Side-chain swaps in a minibinder against a Microcella Dps family protein

The target is a Dps family protein from Microcella.

Target sequence: MATVTAAPQGAKTAELTKGVAAHLTPVVIDLMALAVEGKQAHWHVRGVNFMPVHELLDALVDHAREFSDLAAERIVTLGQPLDARVATIGATTTVPAVSEGFQSTDALVAEVIAGIDATLVTLRSAIDELDEIDPVSQDLAIAITAALEKDRWFLFAHIAA

Starting binder sequence: SREEIELYARKARRLSEDMEFLALAAIQNPEESEEIAKRFLQSERWYRKTVARLRAAIAEYLRERQ

Backbone model:
């Protein structure tokens, strides 16, 4: 006989946790898409500064995968599900696809930066919304934002004048 | 509580680091400076709210110990 619960006390808690899920799920989706597009770029980059860009793209992919897991686990730890299946990611991500095939370093770096920037928009919106909902989830989103800005900086340095 | 103080102090540190990074990025890339300034102002707003919450949490902690 499970005592679930906390429905009356859980109404505020359920509203809070549903708010966390609503605002972090788009973050998970964009981070997963960023990892996929970043890996595509990692495989197809050619030209000037190949090795450092190749390595920076793979580091970005690793960070995006790790951060997507942290954000998704926050949601489920609070007792809420999320839908980050492949079809859902493809339908709802704000991260644009990188160009097909082999591309120059500058072209792929610019496209990956656009993906990071789309993800940062989603993150900064989540940070705004989570401020009044759950400061712990907000702290996670702030940490992810800072890390992606550093990855962006390293990539941008390769195309800056 | 002690947990609140630790949380808000950590967030303030992260936000101050983000603002420093954005300021340096604006100096290094003047072509993006308007977009960077928008991001800086978002982080500053969050920073100010976080510091205010930290001050309140510290004041409450000290009051309770009297």
């Amino acid at each position: 006989m499970a005592t679930v619960t906390a429905a009356p006390q859980g109404a505020k808690t359920a509203e809070l946790t549903k708010g966390v899920a609503a605002h972090l799920t788009p973050v998970v989706i964009d981070l997963m898409a960023l990892a996929v597009e970043g890996k595509q770029a990692h495989w197809h980059v050619r030209g000037v500064n190949f090795m450092p860009v190749h390595e920076l793209l793979d580091a970005l992919v690793d960070h995006a995968r790790e951060f997507s897991d942290l954000a998704a686990e926050r949601i489920v730890t609070l007792g809420q599900p999320l839908d980050a299946r492949v079809a859902t990611i493809g339908a709802t991500t704000t991260v644009p696809a990188v160009s097909e095939g082999f591309q120059s370093t500058d072209a792929l770096v610019a496209e990956v930066i656009a993906g990071i920037d789309a993800t940062l928009v989603t993150l900064r919106s989540a940070i705004d919304e989570l401020d009044e909902i759950d400061p712990v989830s907000q702290d996670l989103a702030i940490a992810i934002t800072a890390a992606l800005e550093k990855d962006r900086w390293f990539l941008f340095a390769h195309i800056a004048a | 509580s002690r947990e609140e103080i630790e949380l808000y102090a950590r967030k303030a540190r992260r936000l101050s680091e983000d603002m420093e990074f954005l300021a340096l990025a604006a100096i290094q890339n003047p072509e993006e400076s308007e977009e960077i300034a928008k991001r800086f102002l978002q982080s500053e707003r969050w920073y100010r709210k976080t510091v205010a919450r930290l001050r309140a949490a510290i004041a409450e902690y000290l009051r309770e110990r009297q």

No experiment stands behind these structures or binding outcomes; all are computed predictions.

1. The first mutant was F21L/E31Q, in the binder's first helix and the following loop. The starting design had no dependable placement on the target, so neither old residue had assignable contacts. What happened to predicted binding was that it went up, and this mutant became the parent, the design on which further swaps were made. Leu21 lay against target Lys150 and Trp153, while Gln31 found no lasting partner. Leucine may suit that patch, though the swaps were not separated.

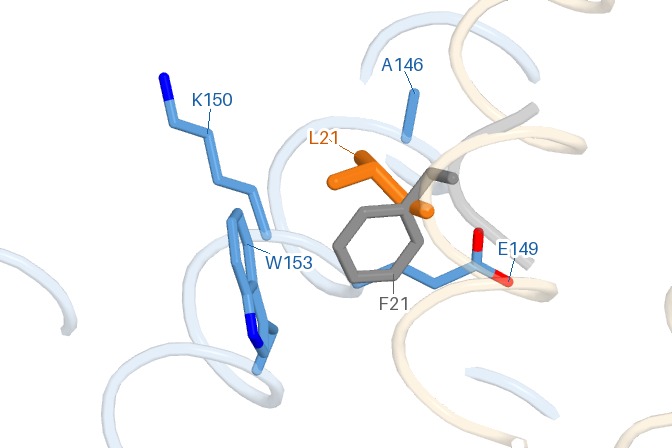
F21L beside target Ala146, Glu149, Lys150 and Trp153, with the old side chain gray, the new one orange and target residues blue. The close-ups each come from a single predicted structure, whose polar contacts are dashed; the discussion ignores those that don't recur across predictions.

2. R53K changed a second-helix arginine that formed a salt bridge with target Asp131. With this swap, modelled affinity decreased, and the parent was kept. The mutant could not be placed reliably. Lysine preserves the positive charge, so the contacts offered no clear explanation.

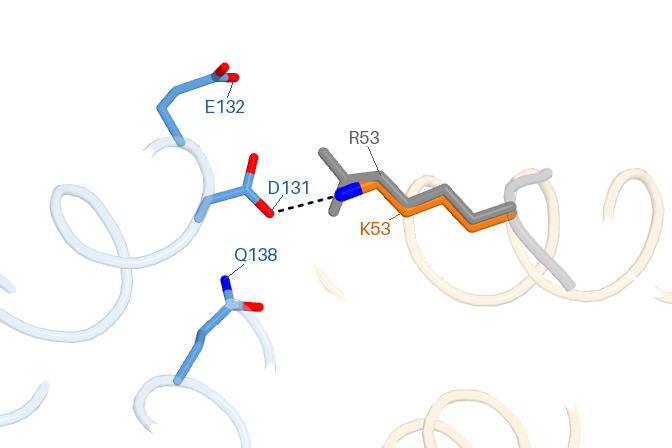
R53K with target Asp131, Glu132 and Gln138.

3. K11F/L15F/L21W/L24M altered the first helix. Lys11 had hydrogen-bonded to target Gln138 and the Pro135 backbone, also lying along Asp139 and Ile142. Leu15 had touched target Ile142, Leu21 target Lys150 and Trp153, and Leu24 that same tryptophan. The binder's predicted affinity fell sharply, leaving the parent in place. No credible complex emerged. Phenylalanine cannot make lysine's hydrogen bonds, and the added rings may have crowded the interface.

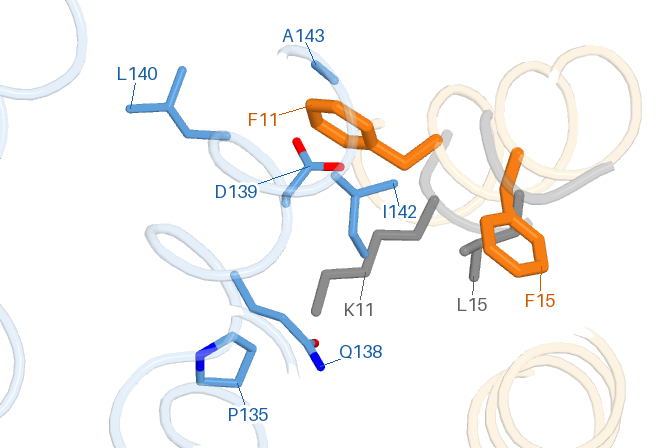
K11F and L15F, overlaid on the parent's pose, near target Pro135, Gln138, Asp139 and Ile142.

4. D18L replaced a first-helix aspartate that paired with target Arg124 but also sat near the like-charged Glu149. Computed binding went up greatly, making this the new parent. Leu18 nestled against target Thr145, Ala146 and Glu149. Elsewhere, binder Gln28 reached target Trp153, binder Arg39 switched from target Asp117 to Glu149, and binder Glu32 moved away from the like-charged Asp117. Trading repulsion for nonpolar contact apparently outweighed the lost salt bridge.

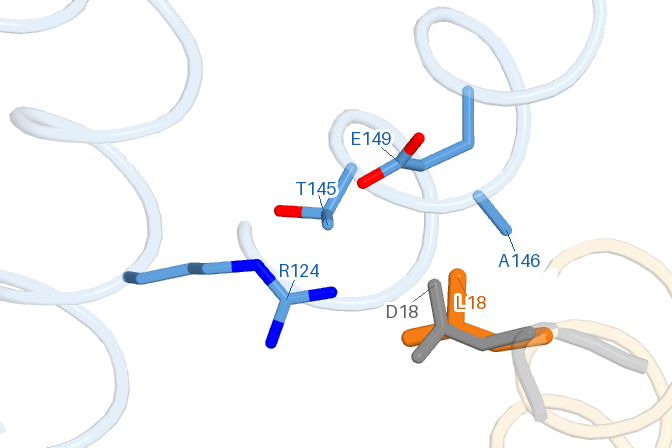
D18L among target Arg124, Thr145, Ala146 and Glu149.

5. I36L/A52V/R53K/L62R lay in the second helix. Of the old residues, only Arg53 had steady partners, bridging to target Asp131 and Glu132. Affinity was predicted to increase, and all four swaps were carried forward. Lys53 kept those bridges and added a hydrogen bond to the Asp131 backbone, while binder Arg39 regained target Asp117. The other new residues made no lasting contact. Since R53K alone had fared worse in an earlier parent, its effect may depend on context, and no single swap could be credited.

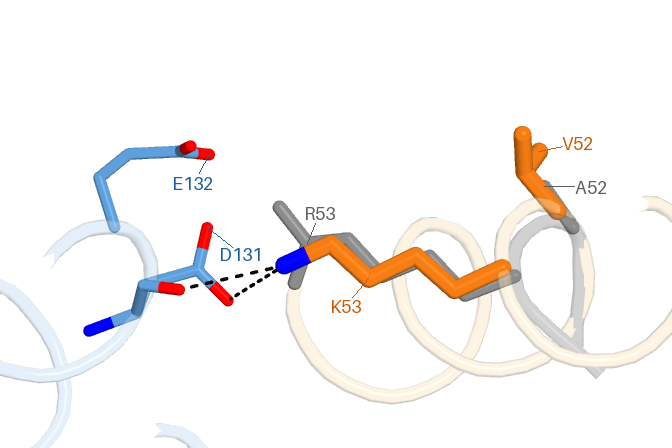
R53K and A52V, shown with target Asp131 and Glu132.

6. L22R/A25V/R39K/Q42N spanned both helices. Leu22 had rested on target Glu149 and Ala25 on target Trp153. Arg39 had bridged target Asp117 and Glu149, and both it and Gln42 had hydrogen-bonded with target Arg124, Gln42 also reaching Asp128. Modelled affinity fell steeply, so the parent stayed. Arg22 paired with Glu149 and Val25 still met Trp153, but Lys39 lost steady contact and Asn42 only grazed its partners. Binder Gln28 also left target Trp153, and binder Glu32 left target Arg152 and Phe156. Shorter side chains at 39 and 42 may have been unable to sustain the polar network.

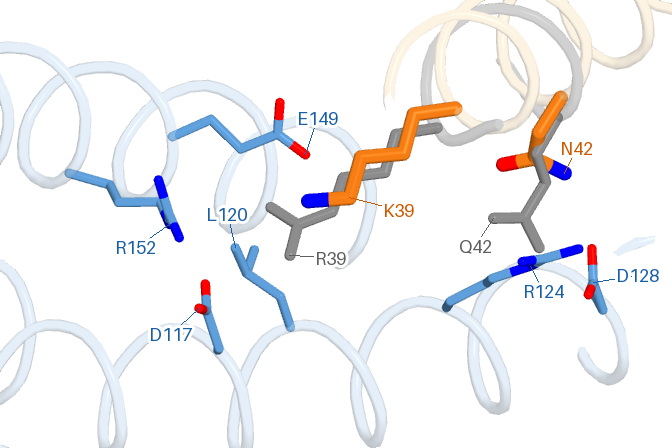
R39K and Q42N facing target Asp117, Arg124, Asp128 and Glu149.

7. R39M changed only the arginine that bridged target Asp117 and Glu149, close to the positively charged Arg124 and Arg152. Predicted binding went down, and the swap was dropped. Met39 merely brushed target Arg124 and Glu149, and binder Ser43 lost its hydrogen bond to Arg124. The salt bridges were evidently worth more than relief from the neighboring positive charges.

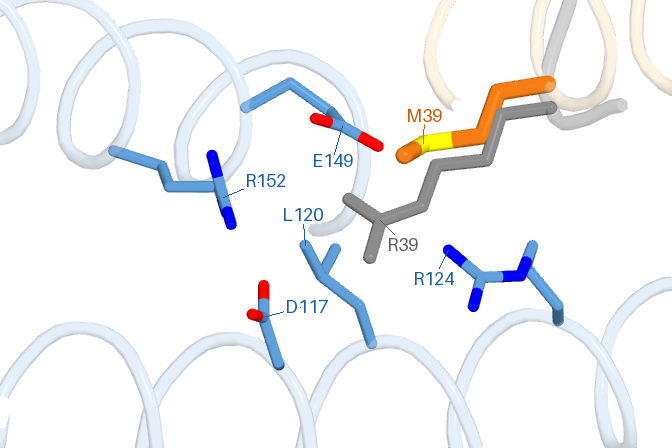
R39M amid target Asp117, Arg124, Glu149 and Arg152.

8. L18Y/L22F/L24K/R39M combined that swap with changes to leucines that touched the target: Leu18 at Ala146 and Glu149, Leu22 at Glu149, and Leu24 at Trp153. Affinity was expected to decrease markedly, and the parent was retained. The binder had no settled position. Bulky rings at 18 and 22 may have compounded the loss of Arg39's salt bridges.

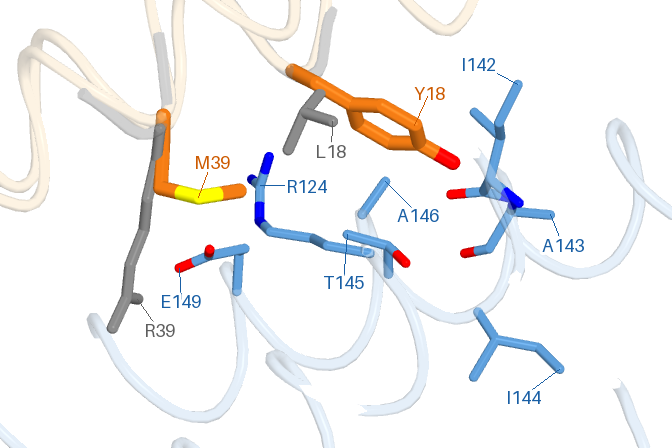
R39M and L18Y, superimposed on the parent's pose, with target Arg124, Thr145, Ala146 and Glu149.

9. L24T/S43A changed one residue in each helix. Leu24 had leaned on target Trp153, and Ser43 had hydrogen-bonded to target Arg124. The binder's computed affinity rose, and this mutant became the parent. Thr24 still touched Trp153, whereas Ala43 had no steady partner. Binder Arg39 and Gln42 also lost their hydrogen bonds to Arg124. These contacts did not explain the gain, although alanine generally favors a helix more than serine does.

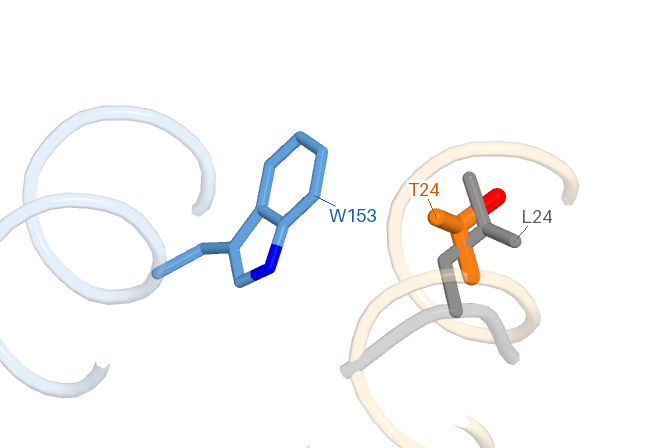
L24T next to target Trp153.

10. K11I/A59E paired an interface swap with one late in the second helix. Lys11 had hydrogen-bonded to target Gln138 and the Pro135 backbone while lying across Asp139 and Ile142; Ala59 had no regular contact. Modelled binding went down substantially, and neither swap was kept. No trustworthy arrangement was found. Isoleucine is short, branched and without a side-chain hydrogen-bond donor, making position 11 the likelier cause.

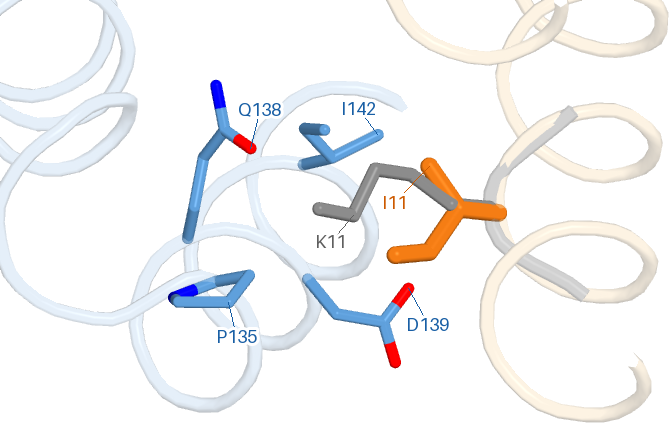
K11I, placed on the parent's pose, with target Pro135, Gln138, Asp139 and Ile142.

11. K11I/I27E replaced the same lysine along with Ile27, a first-helix residue without a stable target partner. Affinity was predicted to decrease greatly, so the parent stood. Again the binder could not be located with confidence. The shared swap pointed toward Lys11, though a new charge at 27 might also have mattered.

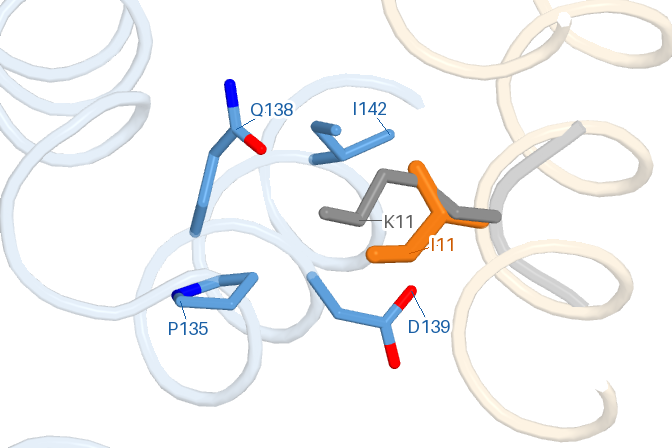
K11I near target Pro135, Gln138, Asp139 and Ile142, using the parent's pose.

12. K11I/K38A removed Lys11's hydrogen-bonding tip and trimmed Lys38, which made no sustained target contact from the second helix. Computed affinity fell far below that of the parent, which was kept. The complex remained uncertain. This companion swap added no acidic group, so the earlier mutants' new glutamates looked less likely to be the explanation.

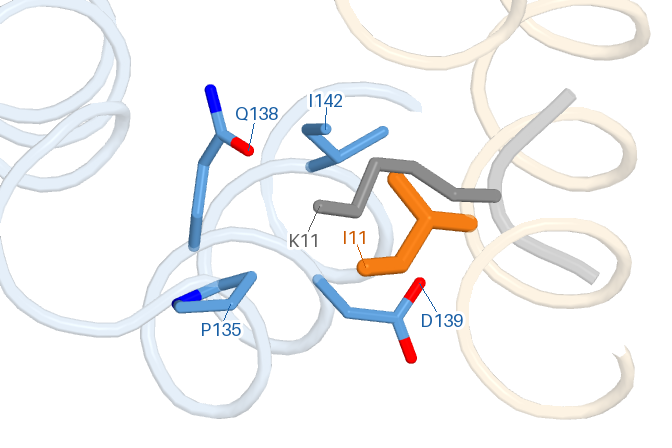
K11I superimposed on the parent's pose beside target Pro135, Gln138, Asp139 and Ile142.

13. R14Y/L18Y/L21F/T24L ran along the first helix. Arg14 had formed a salt bridge with target Asp139 and touched Ile142 and Ala143. Leu18 had met target Ala146 and Glu149, Leu21 target Glu149, Lys150 and Trp153, and Thr24 target Trp153. Predicted binding went down heavily, and the mutant was set aside. It had no convincing placement. Losing Arg14's charge and lining the helix with rings could both have contributed.

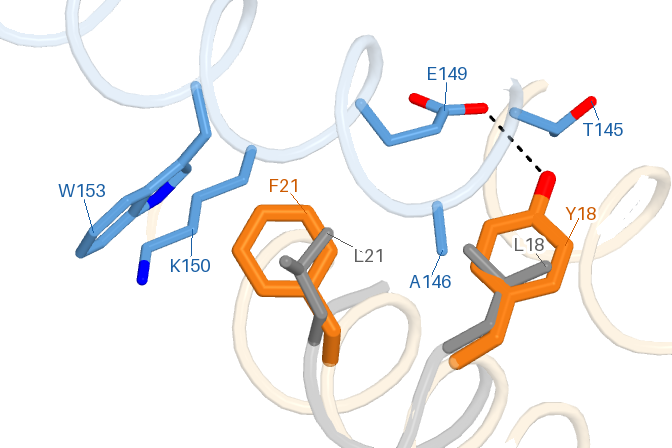
L18Y and L21F with target Ala146, Glu149, Lys150 and Trp153.

14. K11I/S33E changed the lysine held by target Pro135 and Gln138, together with Ser33, which had no persistent contact at the start of the second helix. Affinity was expected to decrease sharply, and the parent was unchanged. No reliable complex formed in the prediction. K11I was never tried alone, but the same result with unrelated companions strongly implicated it.

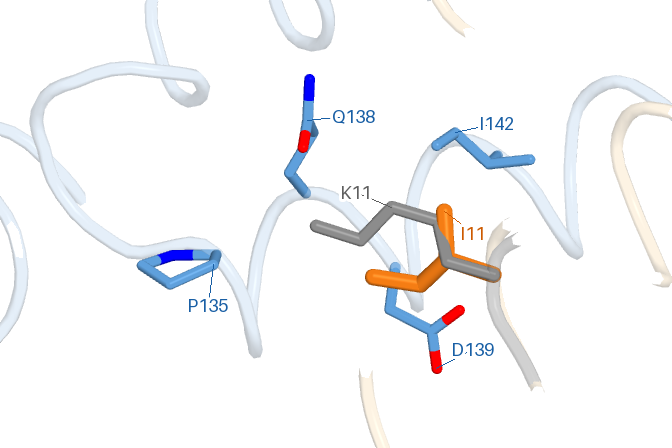
K11I laid over the parent's pose, alongside target Pro135, Gln138, Asp139 and Ile142.

15. L18T/L21F/T24L/Q42E altered the first-helix residues covering the target from Ala146 to Trp153, plus Gln42, which hydrogen-bonded to target Asp128. Modelled affinity fell a long way, and the parent was retained. Thr18 made only faint contact, though Phe21 and Leu24 still met Trp153. Glu42 paired with target Arg124 but lay near the like-charged Asp128. Binder Gln28 slid from target Trp153 to Phe156 and Ala157, and binder Gln31 and Glu32 lost Phe156. Poorer filling at 18 and repulsion at 42 were plausible causes.

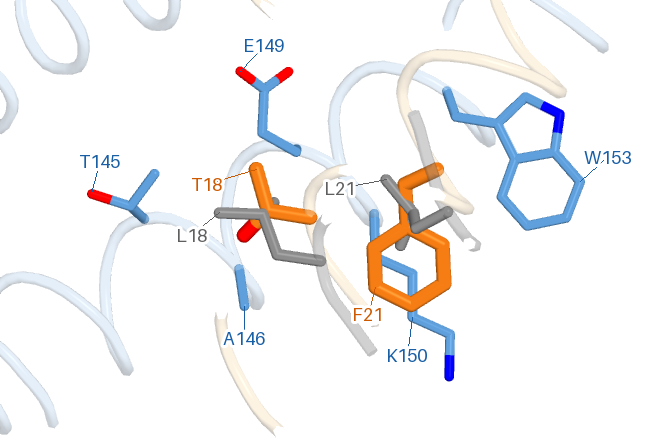
L21F and L18T against target Thr145, Ala146, Glu149, Lys150 and Trp153.

16. L18F/L22F/A25E/R39S replaced the leucines around target Ala146 and Glu149, the alanine against target Trp153, and the arginine bridging target Asp117 and Glu149. Computed binding went down drastically, and the swaps were discarded. The binder's position was unresolved. Serine could not supply the salt bridges, while the rings and the glutamate may have fitted poorly where smaller nonpolar groups had been.

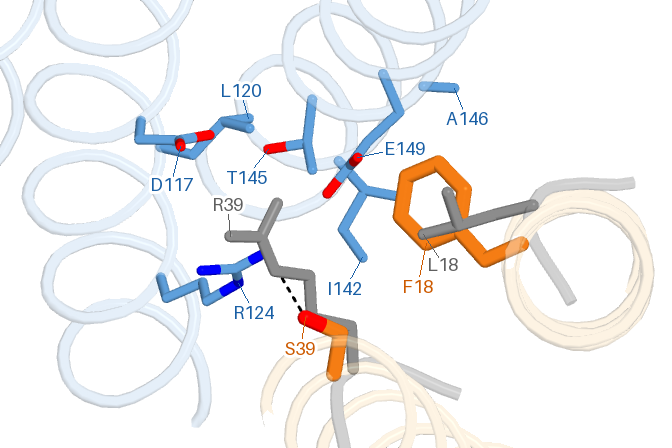
L18F and R39S, shown with target Asp117, Arg124, Ala146 and Glu149.

17. R10L/L15I/E32D/R39E involved both helices and the loop. Arg10 had paired with target Asp139, Leu15 had touched target Ile142, Glu32 had engaged target Arg152 and Phe156, and Arg39 had bridged target Asp117 and Glu149. Affinity was predicted to decrease steeply, so the parent remained. Ile15 and Asp32 kept their partners, but Leu10 had none, and binder Leu7 and Lys11 also left Asp139. Glu39 paired with target Arg124 while sitting near the like-charged Glu149. Losing the arginines' acidic partners probably outweighed the new bridge and small gains in packing elsewhere.

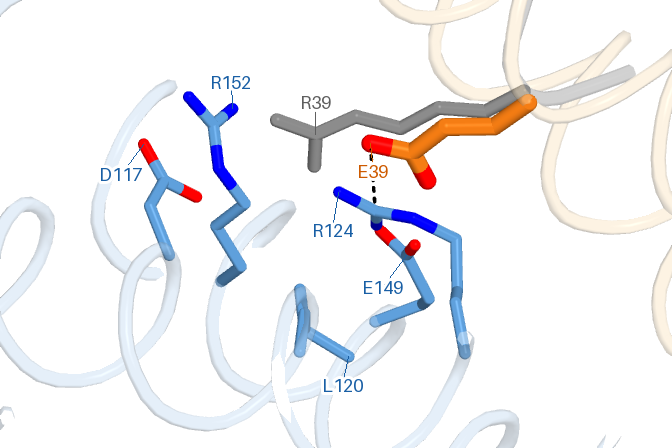
R39E surrounded by target Asp117, Arg124, Glu149 and Arg152.

The best design overall was mutant 9, carrying D18L/F21L/L24T/E31Q/I36L/S43A/A52V/R53K/L62R. Its interface was modelled with confidence, and its predicted binding was far better than that of the starting design.

Final binder sequence: SREEIELYARKARRLSELMELLATAAIQNPQESEELAKRFLQAERWYRKTVVKLRAAIAEYRRERQ

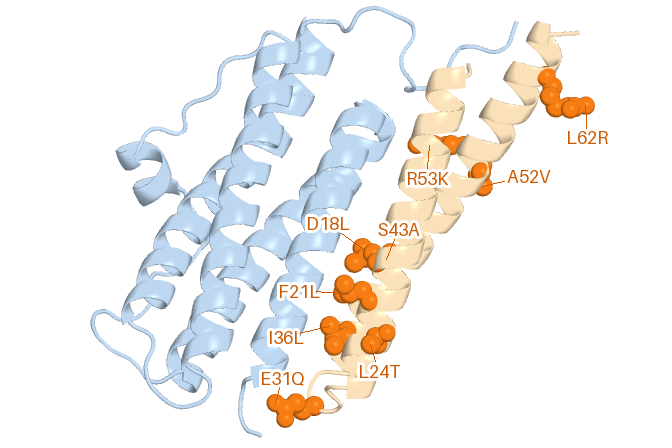
The final complex, with the target pale blue, the binder pale orange and side chains that differ from the start as orange spheres.

For this target, the predictions favor a first helix that is positively charged near its start and largely nonpolar further along. Binder Arg10 and Arg14 pair with target Asp139, and binder Lys11 hydrogen-bonds to target Gln138 and the Pro135 backbone. Binder Leu7, Leu15, Leu18, Leu21 and Leu22 then cover the target from Pro135 to Trp153, with leucine at 18 the clearest single gain. Binder Thr24, Ala25 and Gln28 surround target Trp153, and the loop meets target Phe156, with binder Glu32 pairing with target Arg152.

On the second helix, they favor arginine at 39 to bridge target Asp117 and Glu149, a neutral hydrogen-bonding side chain such as Gln42 for target Asp128, and basic residues at 49 and 53 for target Asp131. Binder Trp46, never varied, rests against target Arg124 and Ile127 and hydrogen-bonds to Asp128.

The predictions argue against replacing binder Arg39, putting a nonpolar residue at 11, or placing an acid near target Glu149. Aromatic rings at 18, 21 and 22 also look unfavorable, although they were only ever compared alongside other swaps.